# Nanobody variants against acetaldehyde dehydrogenase

Target, acetaldehyde dehydrogenase: MVDTVIATPEAEALIQRLIAQHGPVMFFLSGGCCEGSAPNCYPRGEFVVGPADILLGQIAASPFYISRSQYEFSKHTQLIIDVVPGRGGMFSLEGPEGYSFHLRSRLFTDEEIAELFP

Starting nanobody, numbered sequentially like the target: EVQLLESGGGEVQPGGSLRLSCAASGFTVSSDPMSWYRQAPGKQREWVSVINDRGNAYYAESVKGRFTISRDNAKNTLYLQMSSLRAEDTAVYYCAKLNDGPKPSELTYWGQGTLVTVKP

Predicted complex (target, then binder):
Amino acid sequence: MVDTVIATPEAEALIQRLIAQHGPVMFFLSGGCCEGSAPNCYPRGEFVVGPADILLGQIAASPFYISRSQYEFSKHTQLIIDVVPGRGGMFSLEGPEGYSFHLRSRLFTDEEIAELFP
Amino acid sequence: EVQLLESGGGEVQPGGSLRLSCAASGFTVSSDPMSWYRQAPGKQREWVSVINDRGNAYYAESVKGRFTISRDNAKNTLYLQMSSLRAEDTAVYYCAKLNDGPKPSELTYWGQGTLVTVKP
Repeated sequence: MVDTVIATPEAEALIQRLIAQHGPVMFFLSGGCCEGSAPNCYPRGEFVVGPADILLGQIAASPFYISRSQYEFSKHTQLIIDVVPGRGGMFSLEGPEGYSFHLRSRLFTDEEIAELFP
Repeated sequence: EVQLLESGGGEVQPGGSLRLSCAASGFTVSSDPMSWYRQAPGKQREWVSVINDRGNAYYAESVKGRFTISRDNAKNTLYLQMSSLRAEDTAVYYCAKLNDGPKPSELTYWGQGTLVTVKP
């Protein structure tokens, strides 16, 4: 099975810490021009997923949503969620830890594309 | 040296109960967040529950109301009390110790796991 989104070990460890502090979480990646490309992490239930938003997959057992516009831009890539030092997004949970989630990606192979888009 | 040893797994009928134990050494179970994960064959590892260093417990929605995480500081042991077990709870259950802040890939210490099989 081809994972559409994955997390690095460092990101997974941070997510586990956030769950321990705040309970279940979720992720949202917006295509907004001024917000940057990094996903935001929210307590589960506090962010309302819109009708055009897409459940892309899960990282660290937490759902990862993406806006439709960002999906159309990135659908041929595997998203790789990393963490770097930083302050995170304005309302994203990781900021007080001194870190920010960071988006990386790789192109799917032709075999993976055939599996994902038969 | 941190070590985690899970036990208490086995076969159980649907609706049954089991208590999993995770004996800890090299640290005090109350000093760090402790969690349970599980992995069913062919699936990604799934978070089940966590108890933090303040004693607050959180649960995945799929187990909320059926599973209870706890610890016994005198025995330095983490527990997962499972009840109303279902076939979809069949998995290897892992105990984990969470470190302070994110670090390179060695930040979570895992036990070897204990198998729970819920027979249909």

All structures and outcomes here are computed predictions, and none comes from an experiment.

## Arg54 to Asp, Leu98 to Ile, Gly101 to Ser, Lys103 to Phe

This variant ranks worse than its parent, the starting nanobody. In the parent's CDR3, Leu98 rests against target Gln16 and Gly101 grazes target Arg17, while binder Arg54 and Lys103 have no lasting partner. The variant has no reliable modelled position on the target, so the loss cannot be traced to any one change.

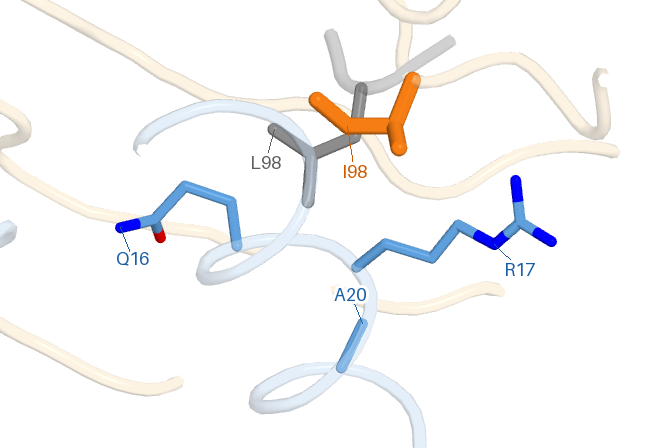
Leu98 to Ile, with the old side chain in gray, the new one in orange and target Gln16, Arg17 and Ala20 in blue. These views use one predicted model apiece and draw its polar contacts as dashes; some don't hold up in repeat predictions, and the text doesn't count them.

## Pro102 to Trp, Lys103 to Arg

The pair is predicted to be deleterious and is dropped. Binder Pro102 only brushes target Tyr99 in the parent, and Lys103 makes no stable contact. Exchanging a rigid proline for a bulky indole may reshape CDR3, but the new complex is too uncertain to show this.

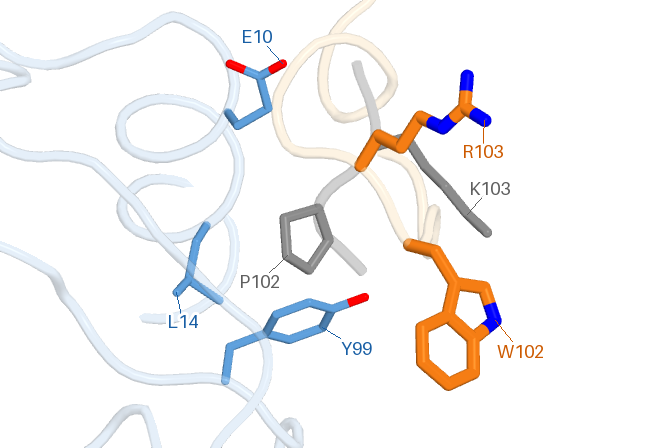
Pro102 to Trp and Lys103 to Arg, overlaid on the parent's pose near target Glu10, Leu14 and Tyr99.

## Leu98 to Ile, Asn99 to Gly, Asp100 to Pro, Thr108 to Val

Together these changes are predicted to be neutral, and the parent stays. Binder Ile98 keeps leucine's contact with target Gln16 and also reaches Arg17. The backbone of Gly99 hydrogen-bonds to that arginine, which Asn99 hardly touches.

In exchange, Pro100 gives up the salt bridge from Asp100 to target Arg17. Val108, lacking threonine's hydroxyl, loses the hydrogen bond to target Gln16 and leans on target Ala13. The gains and losses plausibly cancel.

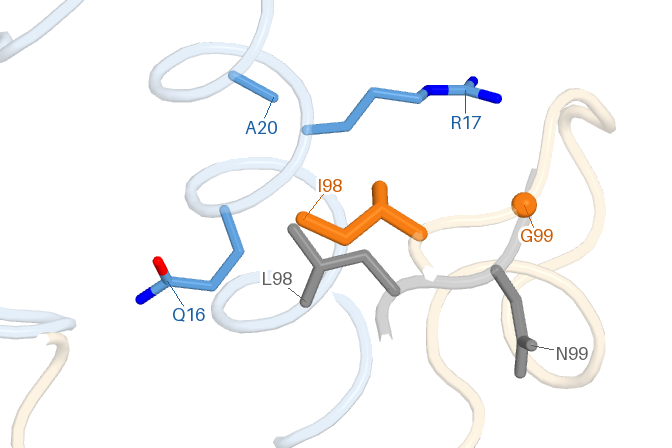
Leu98 to Ile and Asn99 to Gly beside target Gln16, Arg17 and Ala20.

## Val50 to Phe, Leu98 to Asp

The result is a poorer predicted binder, with no dependable placement on the target. In the parent, Val50 in CDR2 sits against Ile19 and Ala20 of a target helix, and Leu98 covers Gln16 of the same helix. Phenylalanine may be too large for the first site, and aspartate puts a charge where a nonpolar side chain packs.

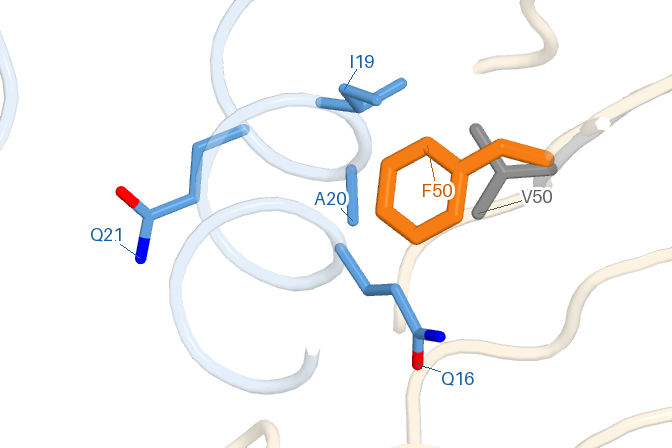
Val50 to Phe, overlaid on the parent's pose near target Gln16, Ile19, Ala20 and Gln21.

## Tyr59 to Arg, Leu98 to Trp

This variant scores below the parent. Binder Tyr59 has only a glancing contact with target Pro24, whereas Leu98 lies directly on target Gln16. Tryptophan could crowd the helix there, although the new contacts are unresolved and the added arginine may also matter.

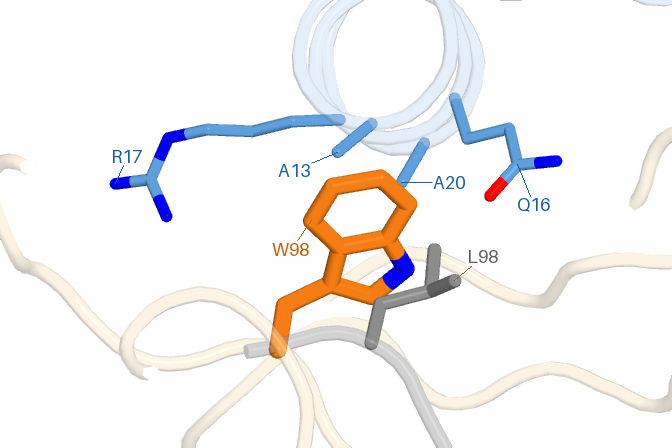
Leu98 to Trp beside target Ala13, Gln16, Arg17 and Ala20.

## Tyr58 to Thr, Lys103 to Tyr

With these two changes the design ranks worse. The parent's Tyr58 lies across His22 and Gly23, where the target helix gives way to a loop, and its Lys103 has no settled contact. Threonine is probably too short to replace the aromatic ring, but the variant cannot be placed well enough to check.

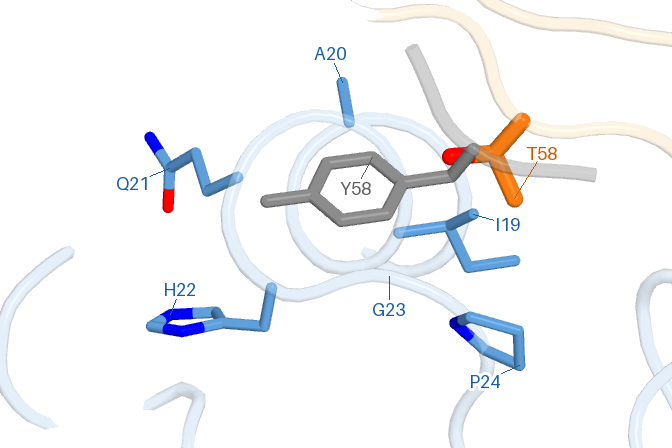
Tyr58 to Thr beside the target stretch from Ile19 to Pro24.

## Val50 to Asn, Leu98 to Val

The predicted effect is deleterious, and the binding mode becomes uncertain. Asn50 brings a polar amide to the binder position facing nonpolar target Ile19 and Ala20, while Val98 has less reach toward target Gln16 than leucine. Either change could loosen packing along the helix.

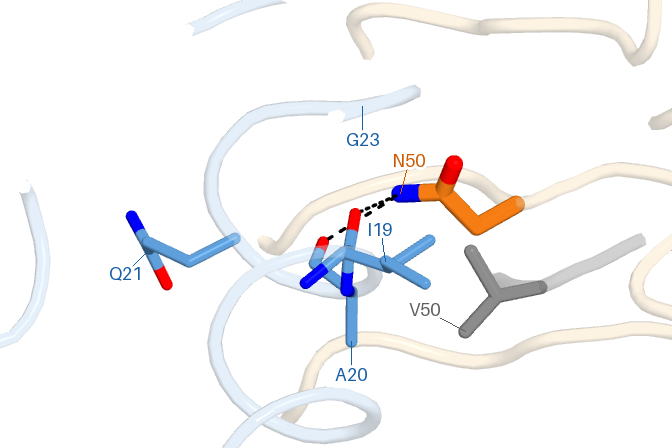
Val50 to Asn beside target Ile19, Ala20, Gln21 and Gly23.

## Pro104 to His, Thr108 to Tyr

This pair scores below the parent and gives no trustworthy complex. In the parent, Pro104 skims target Glu10 and Thr108 hydrogen-bonds to target Gln16. Tyrosine also carries a hydroxyl, but so much farther from the backbone that it is unlikely to make the same bond, and its ring may not fit.

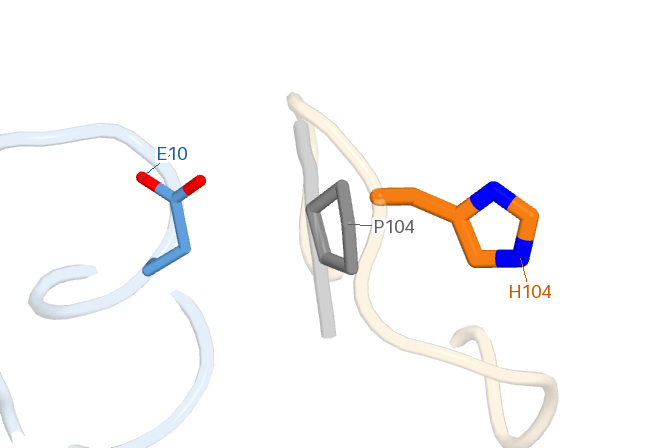
Pro104 to His, overlaid on the parent's pose near target Glu10.

## Tyr58 to Met, Pro102 to Ile

The variant is a poorer predicted binder. It replaces the flat ring over target His22 and Gly23 with a flexible chain, and removes the proline next to target Tyr99. Lost ring packing and a looser CDR3 are both possible causes, and the new contacts are too doubtful to distinguish them.

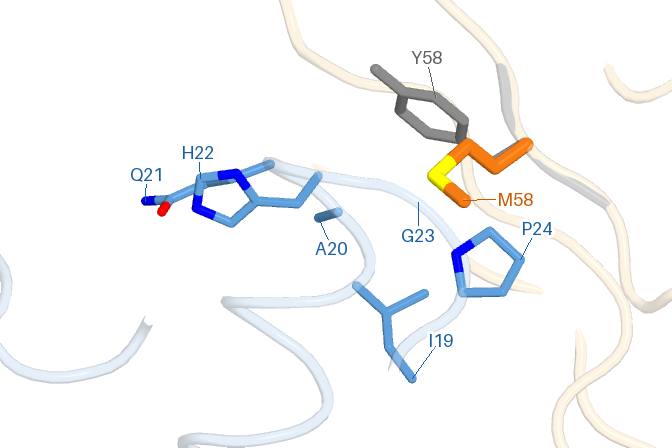
Tyr58 to Met, overlaid on the parent's pose along target Ile19 to Pro24.

## Pro33 to Phe, Leu98 to Ser, Asn99 to Trp, Pro102 to Val

This combination ranks worse. The parent's Pro33, in CDR1, meets target Ala20 and its Leu98 meets target Gln16, while Asn99 and Pro102 lightly touch target Arg17 and Tyr99, respectively. Two large aromatics may crowd the helix just as serine removes nonpolar surface, though no clear binding mode emerges.

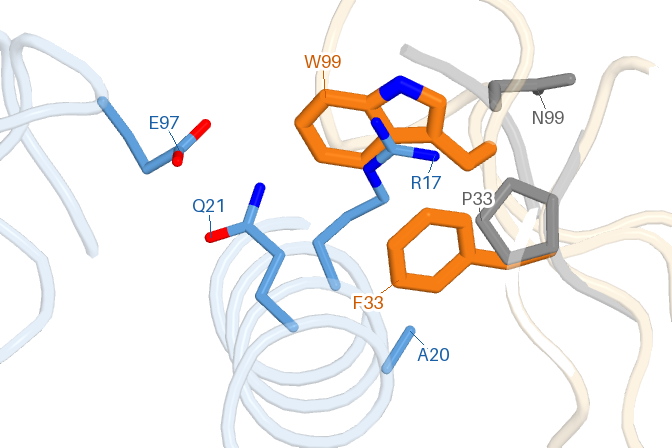
Asn99 to Trp and Pro33 to Phe, overlaid on the parent's pose near target Arg17, Ala20, Gln21 and Glu97.

## Val50 to Gln, Tyr58 to Leu, Asn99 to Thr, Asp100 to Gly

These changes are predicted to be deleterious. They remove the binder's valine on target Ile19 and Ala20, its ring on target His22 and Gly23, and its charge partner for target Arg17, which Asn99 also grazes. With so much altered and the variant's placement unsure, no single cause stands out.

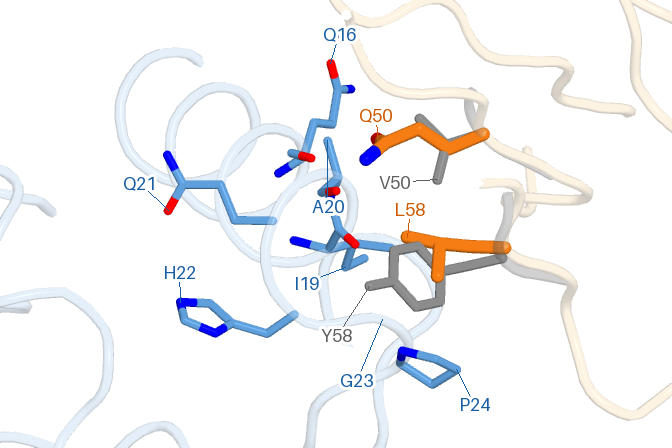
Tyr58 to Leu and Val50 to Gln, overlaid on the parent's pose near target Gln16 and Ile19 to Pro24.

## Gly101 to Ala, Leu107 to Pro

The variant scores below the parent, and its position on the target is unresolved. In the parent, Gly101 is at the edge of target Arg17 and Leu107 rests on target Ala13. Both changes restrict the backbone, so an altered CDR3 shape is a possible explanation.

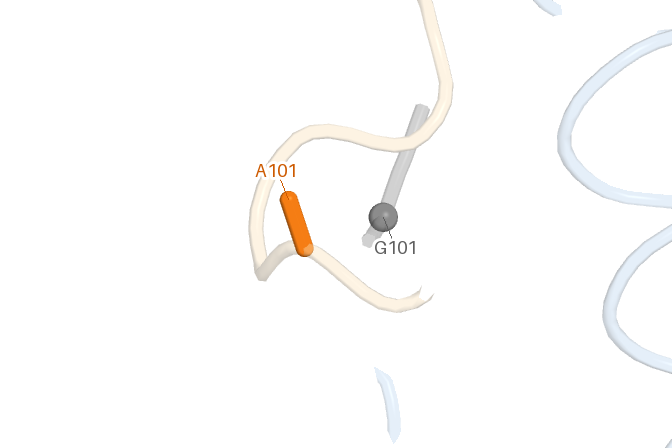
Gly101 to Ala, overlaid on the parent's pose, with no target residue close enough to draw.

## Pro104 to Arg, Thr108 to Tyr

This design ranks worse, leaving the starting nanobody as the parent. Binder Arg104 could in principle pair with target Glu10, which the proline skims, but no reliable complex supports that. Tyr108 again replaces the threonine bonded to target Gln16. Its presence in two poorer variants is suggestive, although both also lose Pro104.

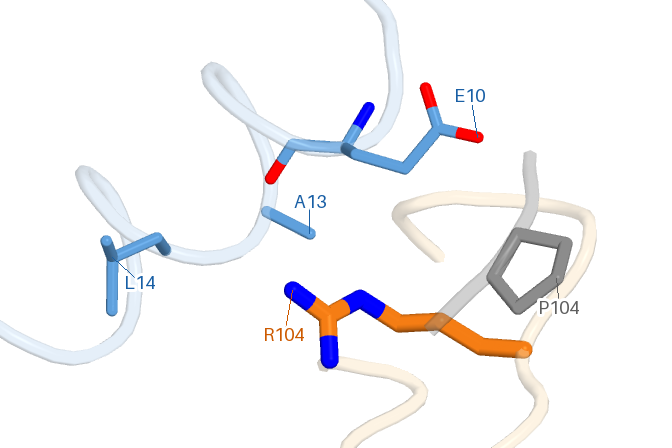
Pro104 to Arg, overlaid on the parent's pose near target Glu10, Ala13 and Leu14.

## Leu98 to Ile, Asp100 to Thr

This variant is a far better predicted binder and becomes the parent. Binder Ile98 lies against both target Gln16 and Arg17, where leucine reaches only Gln16. Thr100 gives up the salt bridge and keeps only a faint contact with Arg17. Elsewhere, binder Leu107 gains a contact with target Pro9.

Isoleucine branches closer to the backbone than leucine, which may suit this face of the helix. The salt bridge appears dispensable, perhaps because pairing charges costs them favorable contact with water. Neither change can take the credit alone, since Ile98 also occurs in one neutral and one poorer variant, and Thr100 is not tested separately.

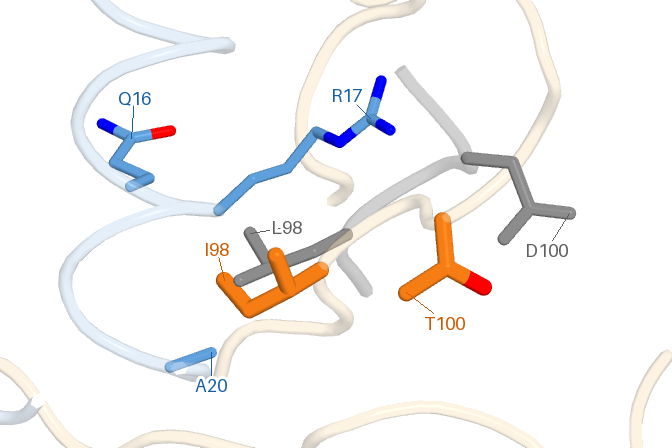
Leu98 to Ile and Asp100 to Thr beside target Gln16, Arg17 and Ala20.

## Asn52 to Asp, Ile98 to Val, Thr100 to Val, Leu107 to Asp

The set scores far below the new parent and is discarded. In the parent, Asn52 hydrogen-bonds to the backbone of target Ala20, Ile98 covers target Gln16 and Arg17, Thr100 brushes that arginine, and Leu107 sits on target Pro9.

The variant has no credible placement, so any reason is an inference. Charged aspartate cannot donate a hydrogen bond as asparagine can, and it is a poor partner for a proline ring. Val98 also offers one carbon less for packing.

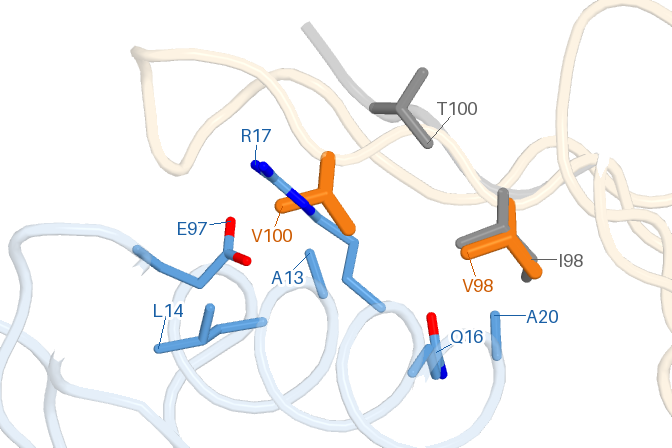
Thr100 to Val and Ile98 to Val, overlaid on the parent's pose near target residues including Gln16, Arg17 and Ala20.

## Lys103 to Val, Leu107 to Pro

The pair is predicted to be deleterious, so the parent is kept. Binder Lys103 grazes target Arg17 and Tyr99, and Val103 retains only the light touch on Tyr99. Pro107 loses leucine's packing against target Pro9 and scarcely reaches Ala13. Contact is lost with little in return, which may account for the drop.

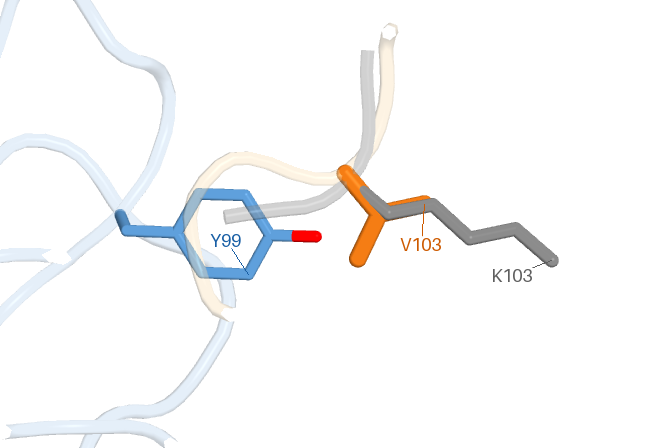
Lys103 to Val beside target Tyr99.

## Asn56 to Ser, Leu107 to Pro

This variant ranks about level with the parent and is not carried forward. Binder position 56 has no stable target contact with either side chain. Pro107 lets go of target Pro9, while binder Pro104 settles against target Arg17 and may compensate. Proline at 107 is therefore tolerated in some settings.

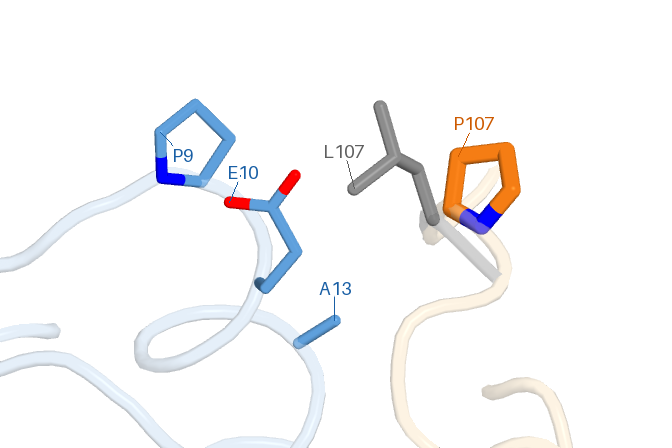
Leu107 to Pro with target Pro9, Glu10 and Ala13.

## Ala57 to Ile, Lys103 to Val, Glu106 to Ser, Leu107 to Pro

The variant ranks far better than the parent, and all four changes are kept. In place of lysine's glancing contacts, binder Val103 nestles against target Glu10 and Tyr99, and its backbone hydrogen-bonds to that tyrosine, which lies in a strand. Ser106 brushes target Arg17, where Glu106 brushes Ala13, and Pro107 releases target Pro9. Position 57 has no lasting contact before or after. Elsewhere, binder Ile98 extends to target Ala20 and framework Trp110 meets target Gln16.

Val103 and Pro107 rank worse as a pair on the same parent, so the gain depends on adding Ile57, Ser106 or both. Their own contacts do not explain it, though they may help CDR3 adopt a shape that seats Val103.

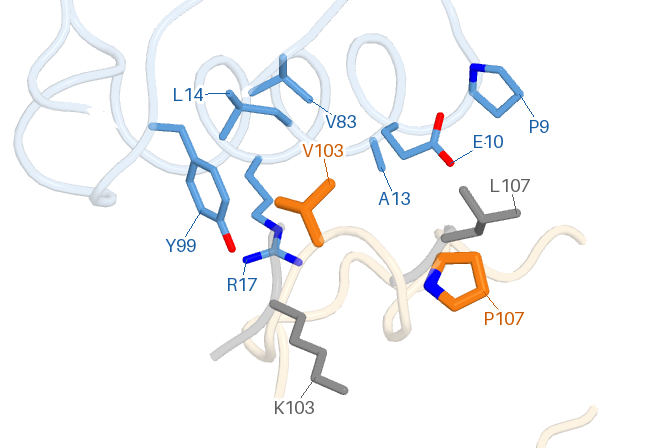
Lys103 to Val and Leu107 to Pro with target residues including Pro9, Glu10, Arg17 and Tyr99.

## The final design and what the target favors

The best design combines Ala57 to Ile, Leu98 to Ile, Asp100 to Thr, Lys103 to Val, Glu106 to Ser and Leu107 to Pro. It ranks far better than the start, and its interface is predicted with confidence.

Final sequence: EVQLLESGGGEVQPGGSLRLSCAASGFTVSSDPMSWYRQAPGKQREWVSVINDRGNIYYAESVKGRFTISRDNAKNTLYLQMSSLRAEDTAVYYCAKINTGPVPSSPTYWGQGTLVTVKP

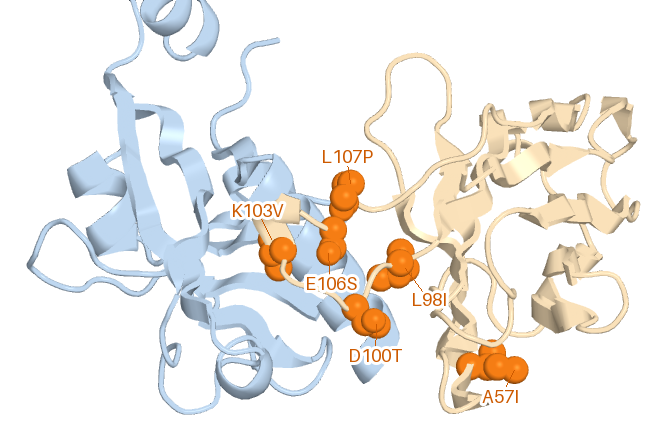
The final complex, with the target in pale blue, the binder in pale orange and side chains that differ from the start as orange spheres.

The predictions favor compact nonpolar side chains along the target helix: binder Ile98 over Gln16, Arg17 and Ala20, with binder Pro33 and Val50 also on Ala20. Aromatic rings flank them, with Trp47 on target Ile19 and Pro24, Tyr58 on target Gln21 to Gly23, and Trp110 on target Gln16. In a suitable sequence context, Val103 extends the interface to target Glu10 and Tyr99.

Among polar contacts, the predictions favor uncharged hydrogen-bond partners. Target Arg17 is held by the binder backbone at Asn99 and Gly101, with no salt bridge needed. Binder Asn52 and Tyr58 bond to the target backbone at Ala20 and Gln21, respectively, and Thr108 bonds to target Gln16. From the framework, Gln44 and the Arg45 backbone bond to target Gln58, while Tyr37 rests on target Ala61.

The predictions disfavor bulky or polar residues at binder position 50, smaller, charged or very large ones at 98, tyrosine at 108, and replacement of Tyr58, Gly101 or Pro102. Each caution comes from variants with several changes, so it is firmer for the combination than for any single residue.